Target, a phosphoribosyltransferase from Enterobacteriaceae: MNFVSLENMISDIRGFIPELAIHDFDLIVGIPRSGMIPAYTIGLYLNIDVTDVSSFVKNVPLQRGISREKPTSLKLPQDAKKILLVDDSYTTGKSLANTIGKIPMELRNRIVYHRQRKS

Starting nanobody, numbered sequentially along its chain: EVQLVESGGGLVQAGGFLRLSCELRGSTLDDYAMAWFRQAPGKEREFVAGMLDDPFYAEFVKGRFTISRDNAKSTVYLQMSSLKPEDTAIYFCARSGPGLLFIDGDGMAYWGRGTQVTVSS

Structure prediction before any mutation:
Amino acid sequence: MNFVSLENMISDIRGFIPELAIHDFDLIVGIPRSGMIPAYTIGLYLNIDVTDVSSFVKNVPLQRGISREKPTSLKLPQDAKKILLVDDSYTTGKSLANTIGKIPMELRNRIVYHRQRKS
Amino acid sequence: EVQLVESGGGLVQAGGFLRLSCELRGSTLDDYAMAWFRQAPGKEREFVAGMLDDPFYAEFVKGRFTISRDNAKSTVYLQMSSLKPEDTAIYFCARSGPGLLFIDGDGMAYWGRGTQVTVSS
Repeated sequence: MNFVSLENMISDIRGFIPELAIHDFDLIVGIPRSGMIPAYTIGLYLNIDVTDVSSFVKNVPLQRGISREKPTSLKLPQDAKKILLVDDSYTTGKSLANTIGKIPMELRNRIVYHRQRKS
Repeated sequence: EVQLVESGGGLVQAGGFLRLSCELRGSTLDDYAMAWFRQAPGKEREFVAGMLDDPFYAEFVKGRFTISRDNAKSTVYLQMSSLKPEDTAIYFCARSGPGLLFIDGDGMAYWGRGTQVTVSS
């Protein structure tokens, strides 16, 4: 990905933020590697914790600064109730099926899939 | 105005087949997620199958249903086979906003009025 393509992606994400903001996501999960850039960008805009698919599957505790900690703060990613799963796939949807297959079956109904649209 | 029109429901015997269709009017399928949900009497609406690029199915489907799309006809299909009495429900077609697939149904932007599927023993 060249630098111009990244600027375009961030601009597209900024334009999509209002659509994402009307939903009560409490966790963003990026599909590595290219899905992590849009996942972190969305997380910064919406102030929502971000993790990756592997860390989510292993239920690795979320890392955040102490000043952002609240009594109701999500500690474990698998306790999230509404999850945005973010991909930056250009050509194949094969990664979605493979990724969902790694997620515990009882958690799959909490997932909203997003593939970052290109302009 | 965006409209979703389901068709293809009906009465079928257990073990039978049905093909549901969902025509999107007033828009193209483009990069929108399309999904099928169902609601049996006295139960909450539940996800059946969805598609953005590739299909994704609820666990209870177990290979019996196939979702597909024809972008030229702005139509999404649900091919149902090996039908069971437990599949009796109203089947709804739904479309997301751009680039989002809602497996729990919350936030789907447009819904059809549904088509009844009844599977007799």

All structures and binding effects described here are computed predictions, and none has been measured experimentally.

## Mutant 1

The first parent, the starting nanobody, has no reliable pose on the target. What happens when L100→W puts a large aromatic side chain in its CDR3?

Result: The mutant underperforms in silico and is dropped. It also lacks a reliable pose, so contacts cannot explain the difference.

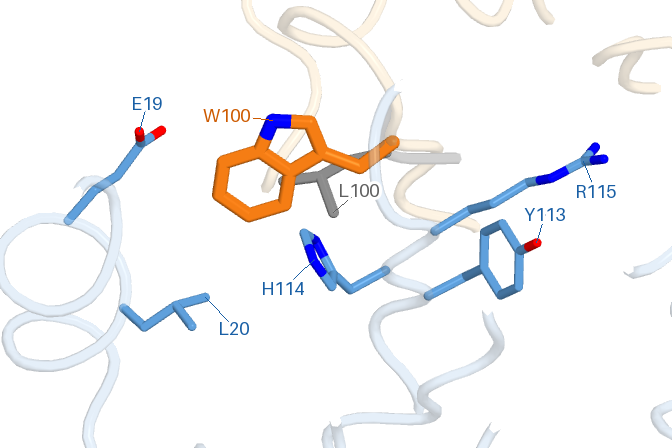
L100→W near target E19, L20 and Y113–R115 (blue), with the old side chain (gray) overlaid on the pose of the new one (orange). These views use one predicted model apiece and draw its polar contacts as dashes; a bond that most other predictions lack is treated as absent in the text.

## Mutant 2

Binder L101, also in CDR3, has no assignable contacts. How does the shorter, β-branched side chain of L101→V fare?

Result: The calculation disfavors it, and the parent stays. Again, there is no dependable interface to interpret.

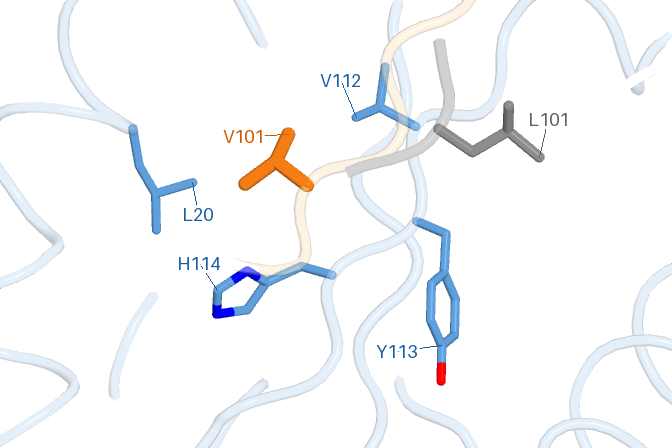
L101→V near target L20 and V112–H114, with the parent overlaid on the mutant's pose.

## Mutant 3

G99→L and L101→F add hydrophobic bulk at two CDR3 positions without established contacts. What does the pair do?

Result: It is predicted to be beneficial, and this mutant becomes the parent. A defined pose appears, with binder L99 against target F16, E19 and H114 and its backbone hydrogen-bonded to H114. Binder F101 meets target Y113 through both packing and a backbone-to-backbone hydrogen bond. CDR3 probably gains by pairing with a target strand while burying nonpolar surface, though neither change can be credited alone.

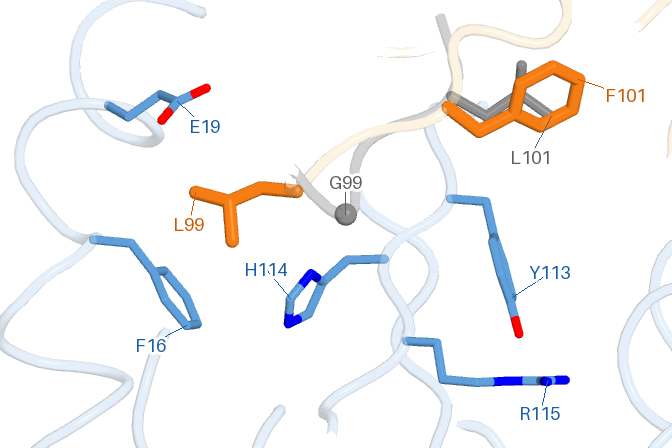
G99→L and L101→F with target F16, E19 and Y113–R115.

## Mutant 4

In CDR2, D54 touches target G93 and hydrogen-bonds to the K94 backbone, while binder L99 meets target F16, E19 and H114. What follows from enlarging both, with D54→E and L99→F?

Result: A weaker binder is expected, so the parent is kept. The pose becomes uncertain, perhaps because one or both side chains outgrow their sites.

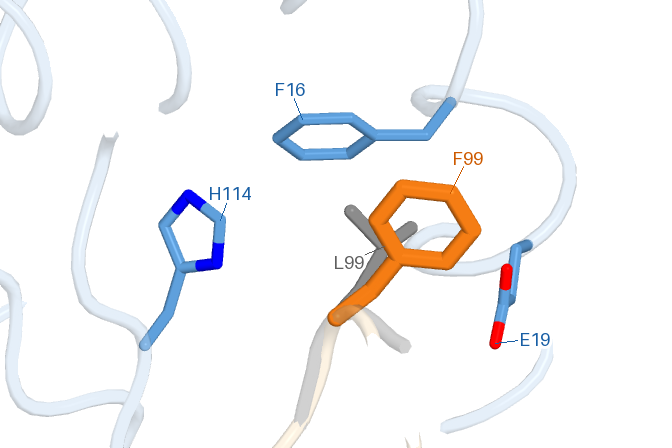
L99→F beside target F16, E19 and H114.

## Mutant 5

D31 in CDR1 contacts target R117, partly through a backbone hydrogen bond, and F56 in CDR2 rests on target L96 and A97. How do D31→W and F56→T compare?

Result: The mutant underperforms badly in silico and is discarded. It has no settled pose. Removing an acid near arginine or a ring from a nonpolar patch could each be responsible.

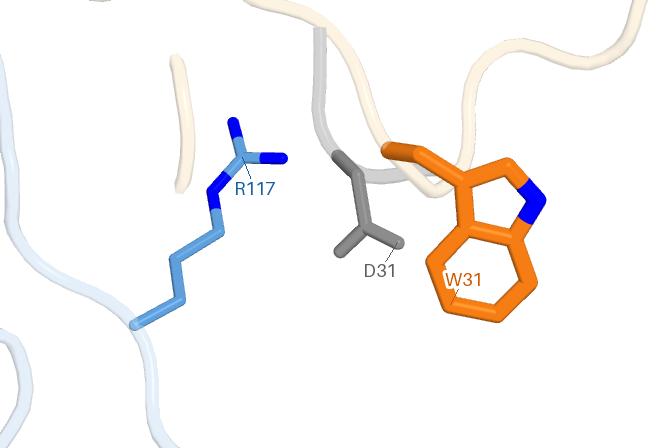
D31→W near target R117, with the mutant overlaid on the parent's pose.

## Mutant 6

F56→I replaces the ring on target L96 and A97, and L99→R puts a charge where leucine meets target F16, E19 and H114. What is the net effect?

Result: The pair is predicted to be roughly neutral and is not adopted. Binder I56 touches only target L96. Binder R99 retains target F16 and H114 and forms a salt bridge with D12, but approaches the like-charged R117. Binder L100 also reaches target F16. Gains and costs may cancel.

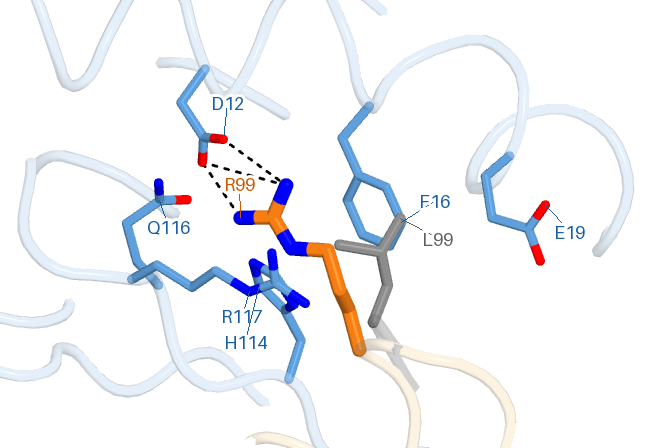
L99→R among target D12, F16, E19, H114 and R117.

## Mutant 7

What if F56→Y simply adds a hydroxyl to the binder ring lying on target L96 and A97?

Result: The change is disfavored by the calculation, and the parent stands. Tyrosine keeps both contacts, but binder F102 loses target H23 and binder D104 loses target N109. The cost may come from a shift in CDR3, since local packing does not explain it.

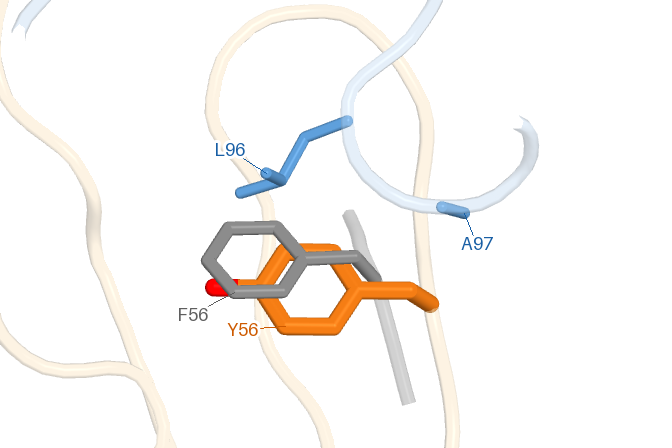
F56→Y against target L96 and A97.

## Mutant 8

D53 in CDR2 forms a salt bridge with target R115. In CDR3, L100 sits against target L20, H23 and V112, while I103 touches target I100 and I111, pairing backbones with the latter. What do D53→S, L100→I and I103→V do together?

Result: They are predicted to be strongly deleterious and are dropped. No clear pose survives. Serine cannot form the salt bridge, and the reshaped hydrophobic residues may fit less snugly.

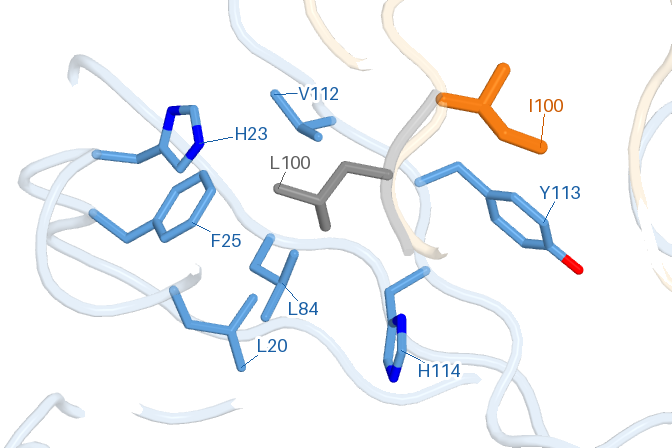
L100→I near target L20, H23, L84 and V112.

## Mutant 9

D53→N and D54→K remove the acids facing target R115 and the G93–K94 loop, and L100→Y enlarges the residue on target L20, H23 and V112. How does this combination perform?

Result: A much weaker binder is expected, so the parent remains. Its placement is unreliable. A more positive CDR2 plausibly suits this basic surface poorly, although the tyrosine may contribute too.

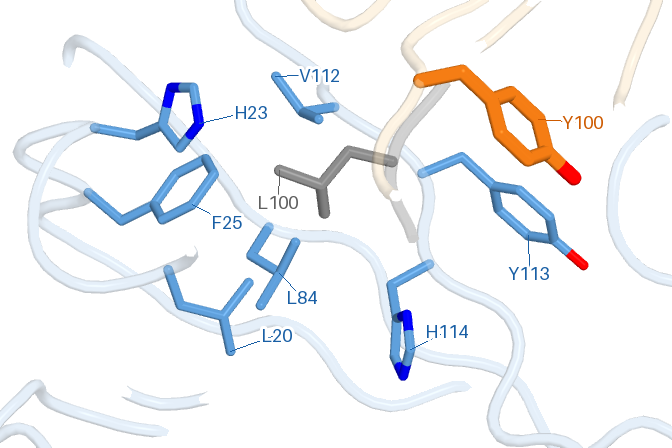
L100→Y near target L20, H23, L84 and V112, overlaid on the parent's pose.

## Mutant 10

D54→L makes the contact with target G93 and K94 nonpolar, while L100→K charges the one with target L20, H23 and V112. What comes of this exchange?

Result: The calculation strongly disfavors it, and neither change is kept. The pose is unresolved. Leucine's side chain cannot hydrogen-bond, and lysine is costly to bury, so either could be at fault.

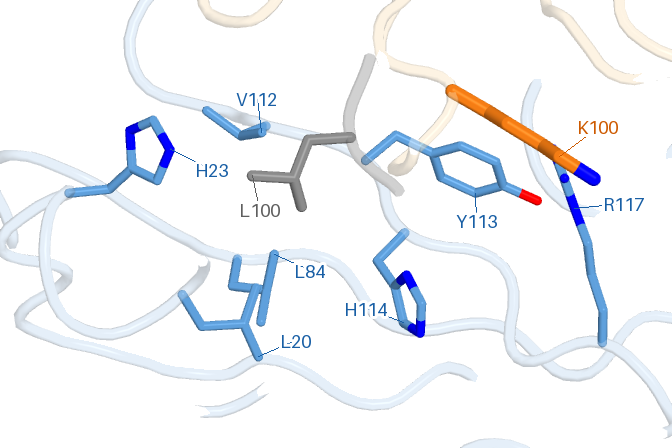
L100→K near target L20, H23, V112 and R117, overlaid on the parent's pose.

## Mutant 11

F102 in CDR3 lies against target H23 and V112. What does the small, polar replacement F102→S do?

Result: The mutant underperforms in silico and is set aside. It can no longer be placed reliably, suggesting that the ring helps seat CDR3 in this parent.

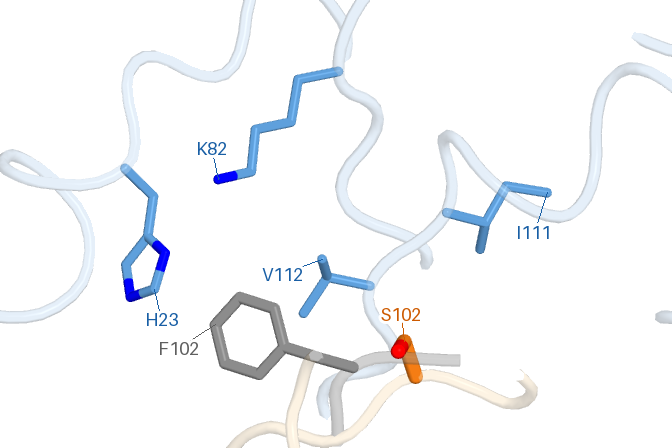
F102→S beside target H23, K82, I111 and V112.

## Mutant 12

Binder F56 touches target L96 and A97, binder F102 touches target H23 and V112, and D106 in CDR3 has no consistent partner. What happens with F56→Y, F102→S and D106→E combined?

Result: This mutant outperforms the parent in silico and replaces it. Binder Y56 keeps both contacts, and S102 keeps target V112. Binder E106 packs against and hydrogen-bonds to target H23 and forms a salt bridge with K82. Target N109 now meets binder I103 instead of D104.

Two of these changes are disfavored singly. The longer acid may compensate by taking over target H23, but D106→E is never tested alone, so the credit belongs to the combination.

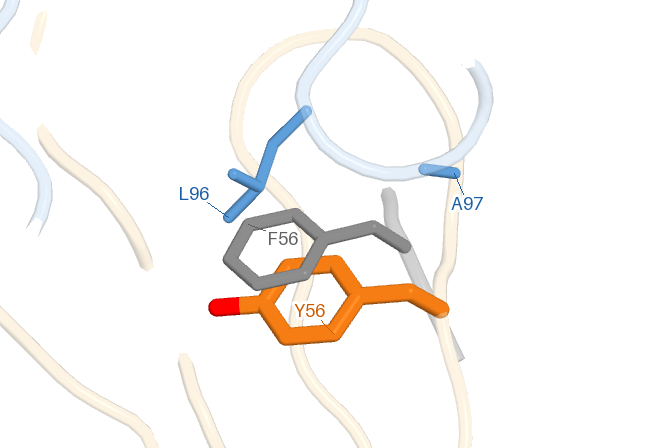
F56→Y beside target L96 and A97.

## Mutant 13

Binder D53 pairs with target R115, and binder L100 now contacts target L20, H23, V112 and H114. How do the conservative changes D53→E and L100→I fare?

Result: They are predicted to be highly deleterious and are rejected. The pose loses definition although charge and hydrophobicity are preserved, suggesting that length or branching matters at one site or both.

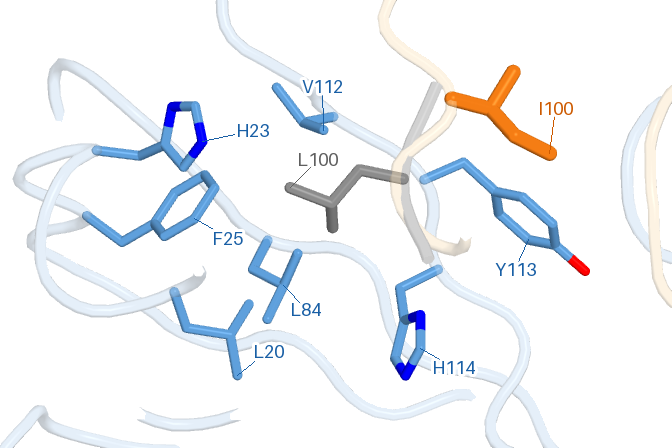
L100→I among target L20, H23, V112 and H114.

## Mutant 14

Binder L99 rests on target F16 and E19, with its backbone hydrogen-bonded to H114. What does a polar ring, L99→H, bring?

Result: The mutant is expected to be a far weaker binder, and leucine stays. Histidine keeps those contacts and adds a hydrogen bond to target E19, while binder D31 gains a salt bridge with target R117. These contacts do not explain the outcome, though stripping water from histidine might cost more than the new bonds repay.

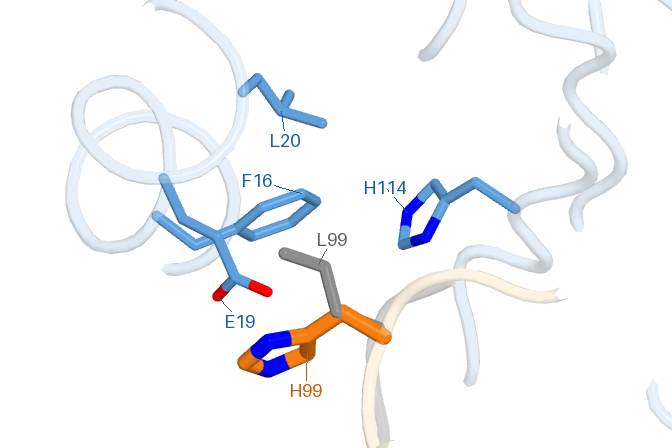
L99→H with target F16, E19, L20 and H114.

## Mutant 15

Y32 in CDR1 only grazes target R117, whereas binder E106 engages target H23 and K82. What is the effect of Y32→S with E106→R?

Result: The pair is heavily disfavored by the calculation, leaving the parent in place. No trustworthy pose emerges. Arginine may be repelled by target K82, and losing the tyrosine could also unsettle CDR1.

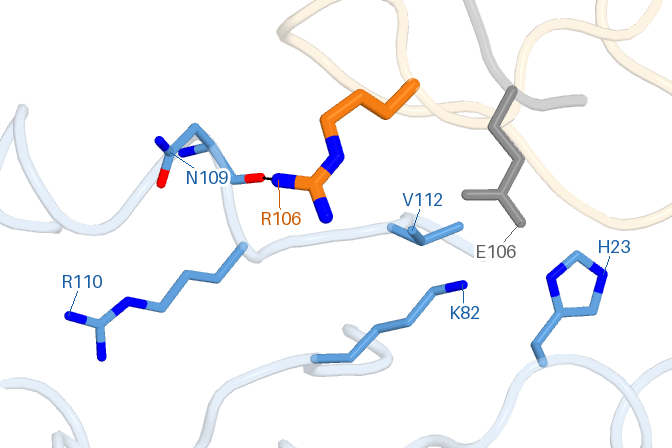
E106→R near target H23, K82, N109 and R110.

## Mutant 16

In CDR2, L52 contacts target Y113 and R115, and D54 hydrogen-bonds to target S95. Binder L100 meets target L20, H23, V112 and H114. Where do L52→Y, D54→F and L100→I lead?

Result: The mutant underperforms by a wide margin in silico and is discarded. Its pose is uncertain, possibly because two new rings crowd CDR2. Every mutant carrying L100→I fares poorly, but that change always has company.

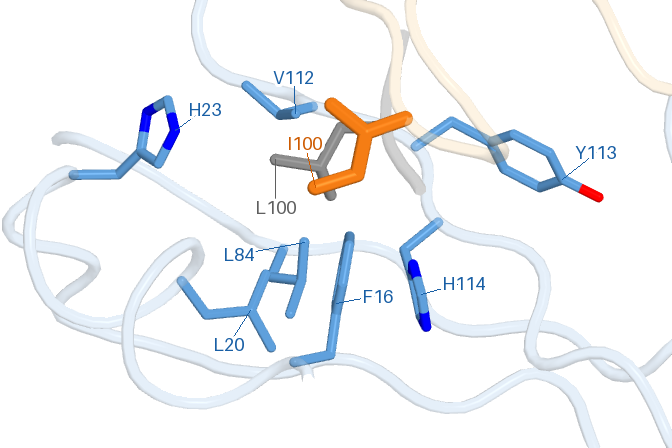
L100→I near target F16, L20, H23, V112 and H114.

## Mutant 17

A33 in CDR1 makes no lasting contact with the target. What happens when A33→G removes its methyl group?

Result: The calculation strongly favors this mutant, which becomes the parent. Glycine makes no steady contact either, but the interface shifts. Binder D53 gains packing against target R115, and binder D54 reaches target G93 and hydrogen-bonds to the S95 backbone. Meanwhile binder D31 loses its backbone bond to target R117, and binder L99 and L100 leave target E19 and L20, respectively. The effect appears indirect, with extra room or flexibility perhaps letting CDR2 settle closer.

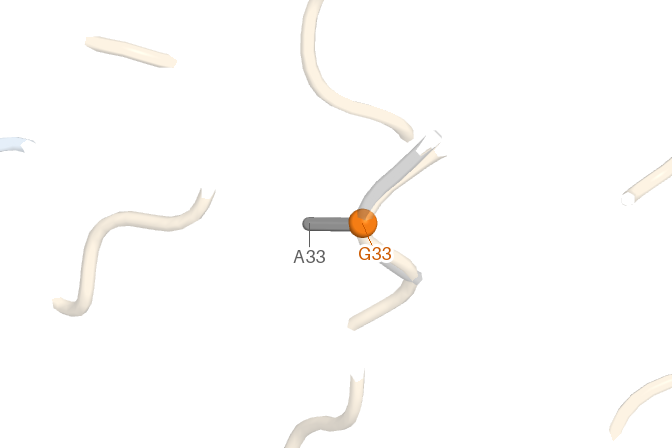
A33→G, with the parent overlaid on the mutant's pose and no target residue near enough to draw.

## Mutant 18

Binder F101 now lies against target L96, I100 and Y113, and pairs backbones with Y113. How does the aliphatic alternative F101→I compare?

Result: It is predicted to be severely deleterious, so phenylalanine stays. Isoleucine holds target Y113 but misses L96 and I100. Binder Y56, I103 and D104 gain contacts, but D31 loses a salt bridge to target R115, and binder D54 loses its packing on target K94 and its bond to the S95 backbone. The ring probably spans the target's strand and helix in a way that isoleucine cannot.

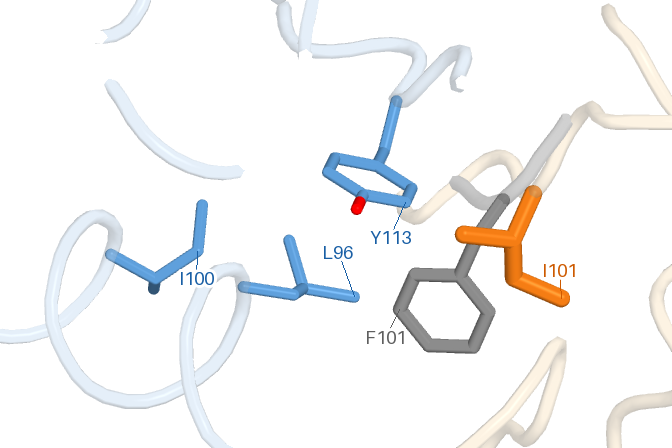
F101→I with target L96, I100 and Y113.

## Mutant 19

D104 in CDR3 just brushes target N109. What does removing its charge with D104→N do?

Result: The change is predicted to be about neutral, and the parent is retained. Binder N104 packs against target N109 and hydrogen-bonds to its backbone. Binder L99 reaches target R115 and binder E106 regains its salt bridge with target K82, but binder S102 loses a hydrogen bond to the backbone of target I111. These shifts seem to balance.

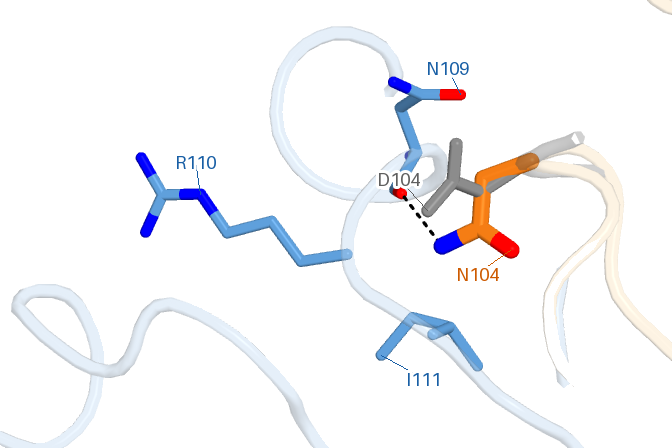
D104→N beside target N109, R110 and I111.

## The final design

The best design overall is mutant 17, expected to be a far stronger binder than the start. It carries A33→G, F56→Y, G99→L, L101→F, F102→S and D106→E.

Final sequence: EVQLVESGGGLVQAGGFLRLSCELRGSTLDDYGMAWFRQAPGKEREFVAGMLDDPYYAEFVKGRFTISRDNAKSTVYLQMSSLKPEDTAIYFCARSGPLLFSIDGEGMAYWGRGTQVTVSS

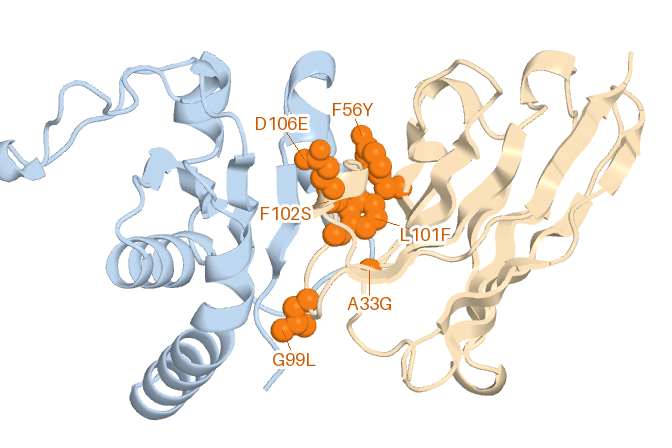
The final complex, with the target pale blue, the binder pale orange and side chains that differ from the start as orange spheres.

## What this target wants

The predictions favor a hydrophobic CDR3 that hydrogen-bonds along the target's I111–R115 strand. They prefer leucine at binder position 99, against target F16 and H114, and phenylalanine at binder position 101, spanning target L96, I100 and Y113. Binder L100 covers target F16, V112 and H114, and every mutant replacing it underperforms.

Around this core, the favored design places acids, with binder D31 and D53 facing target arginines and binder D54 hydrogen-bonding to the backbone of target S95–A97. Binder L52 adds packing on target Y113, and glycine is preferred to alanine at binder position 33. Binder Y56, which meets target L96, I100 and R108, is favored only together with binder S102 and E106.

The calculations argue against histidine at binder position 99, β-branched residues at 101 and, less certainly because the changes come in groups, altering the acids at 31, 53 and 54 or placing a positive charge at 106.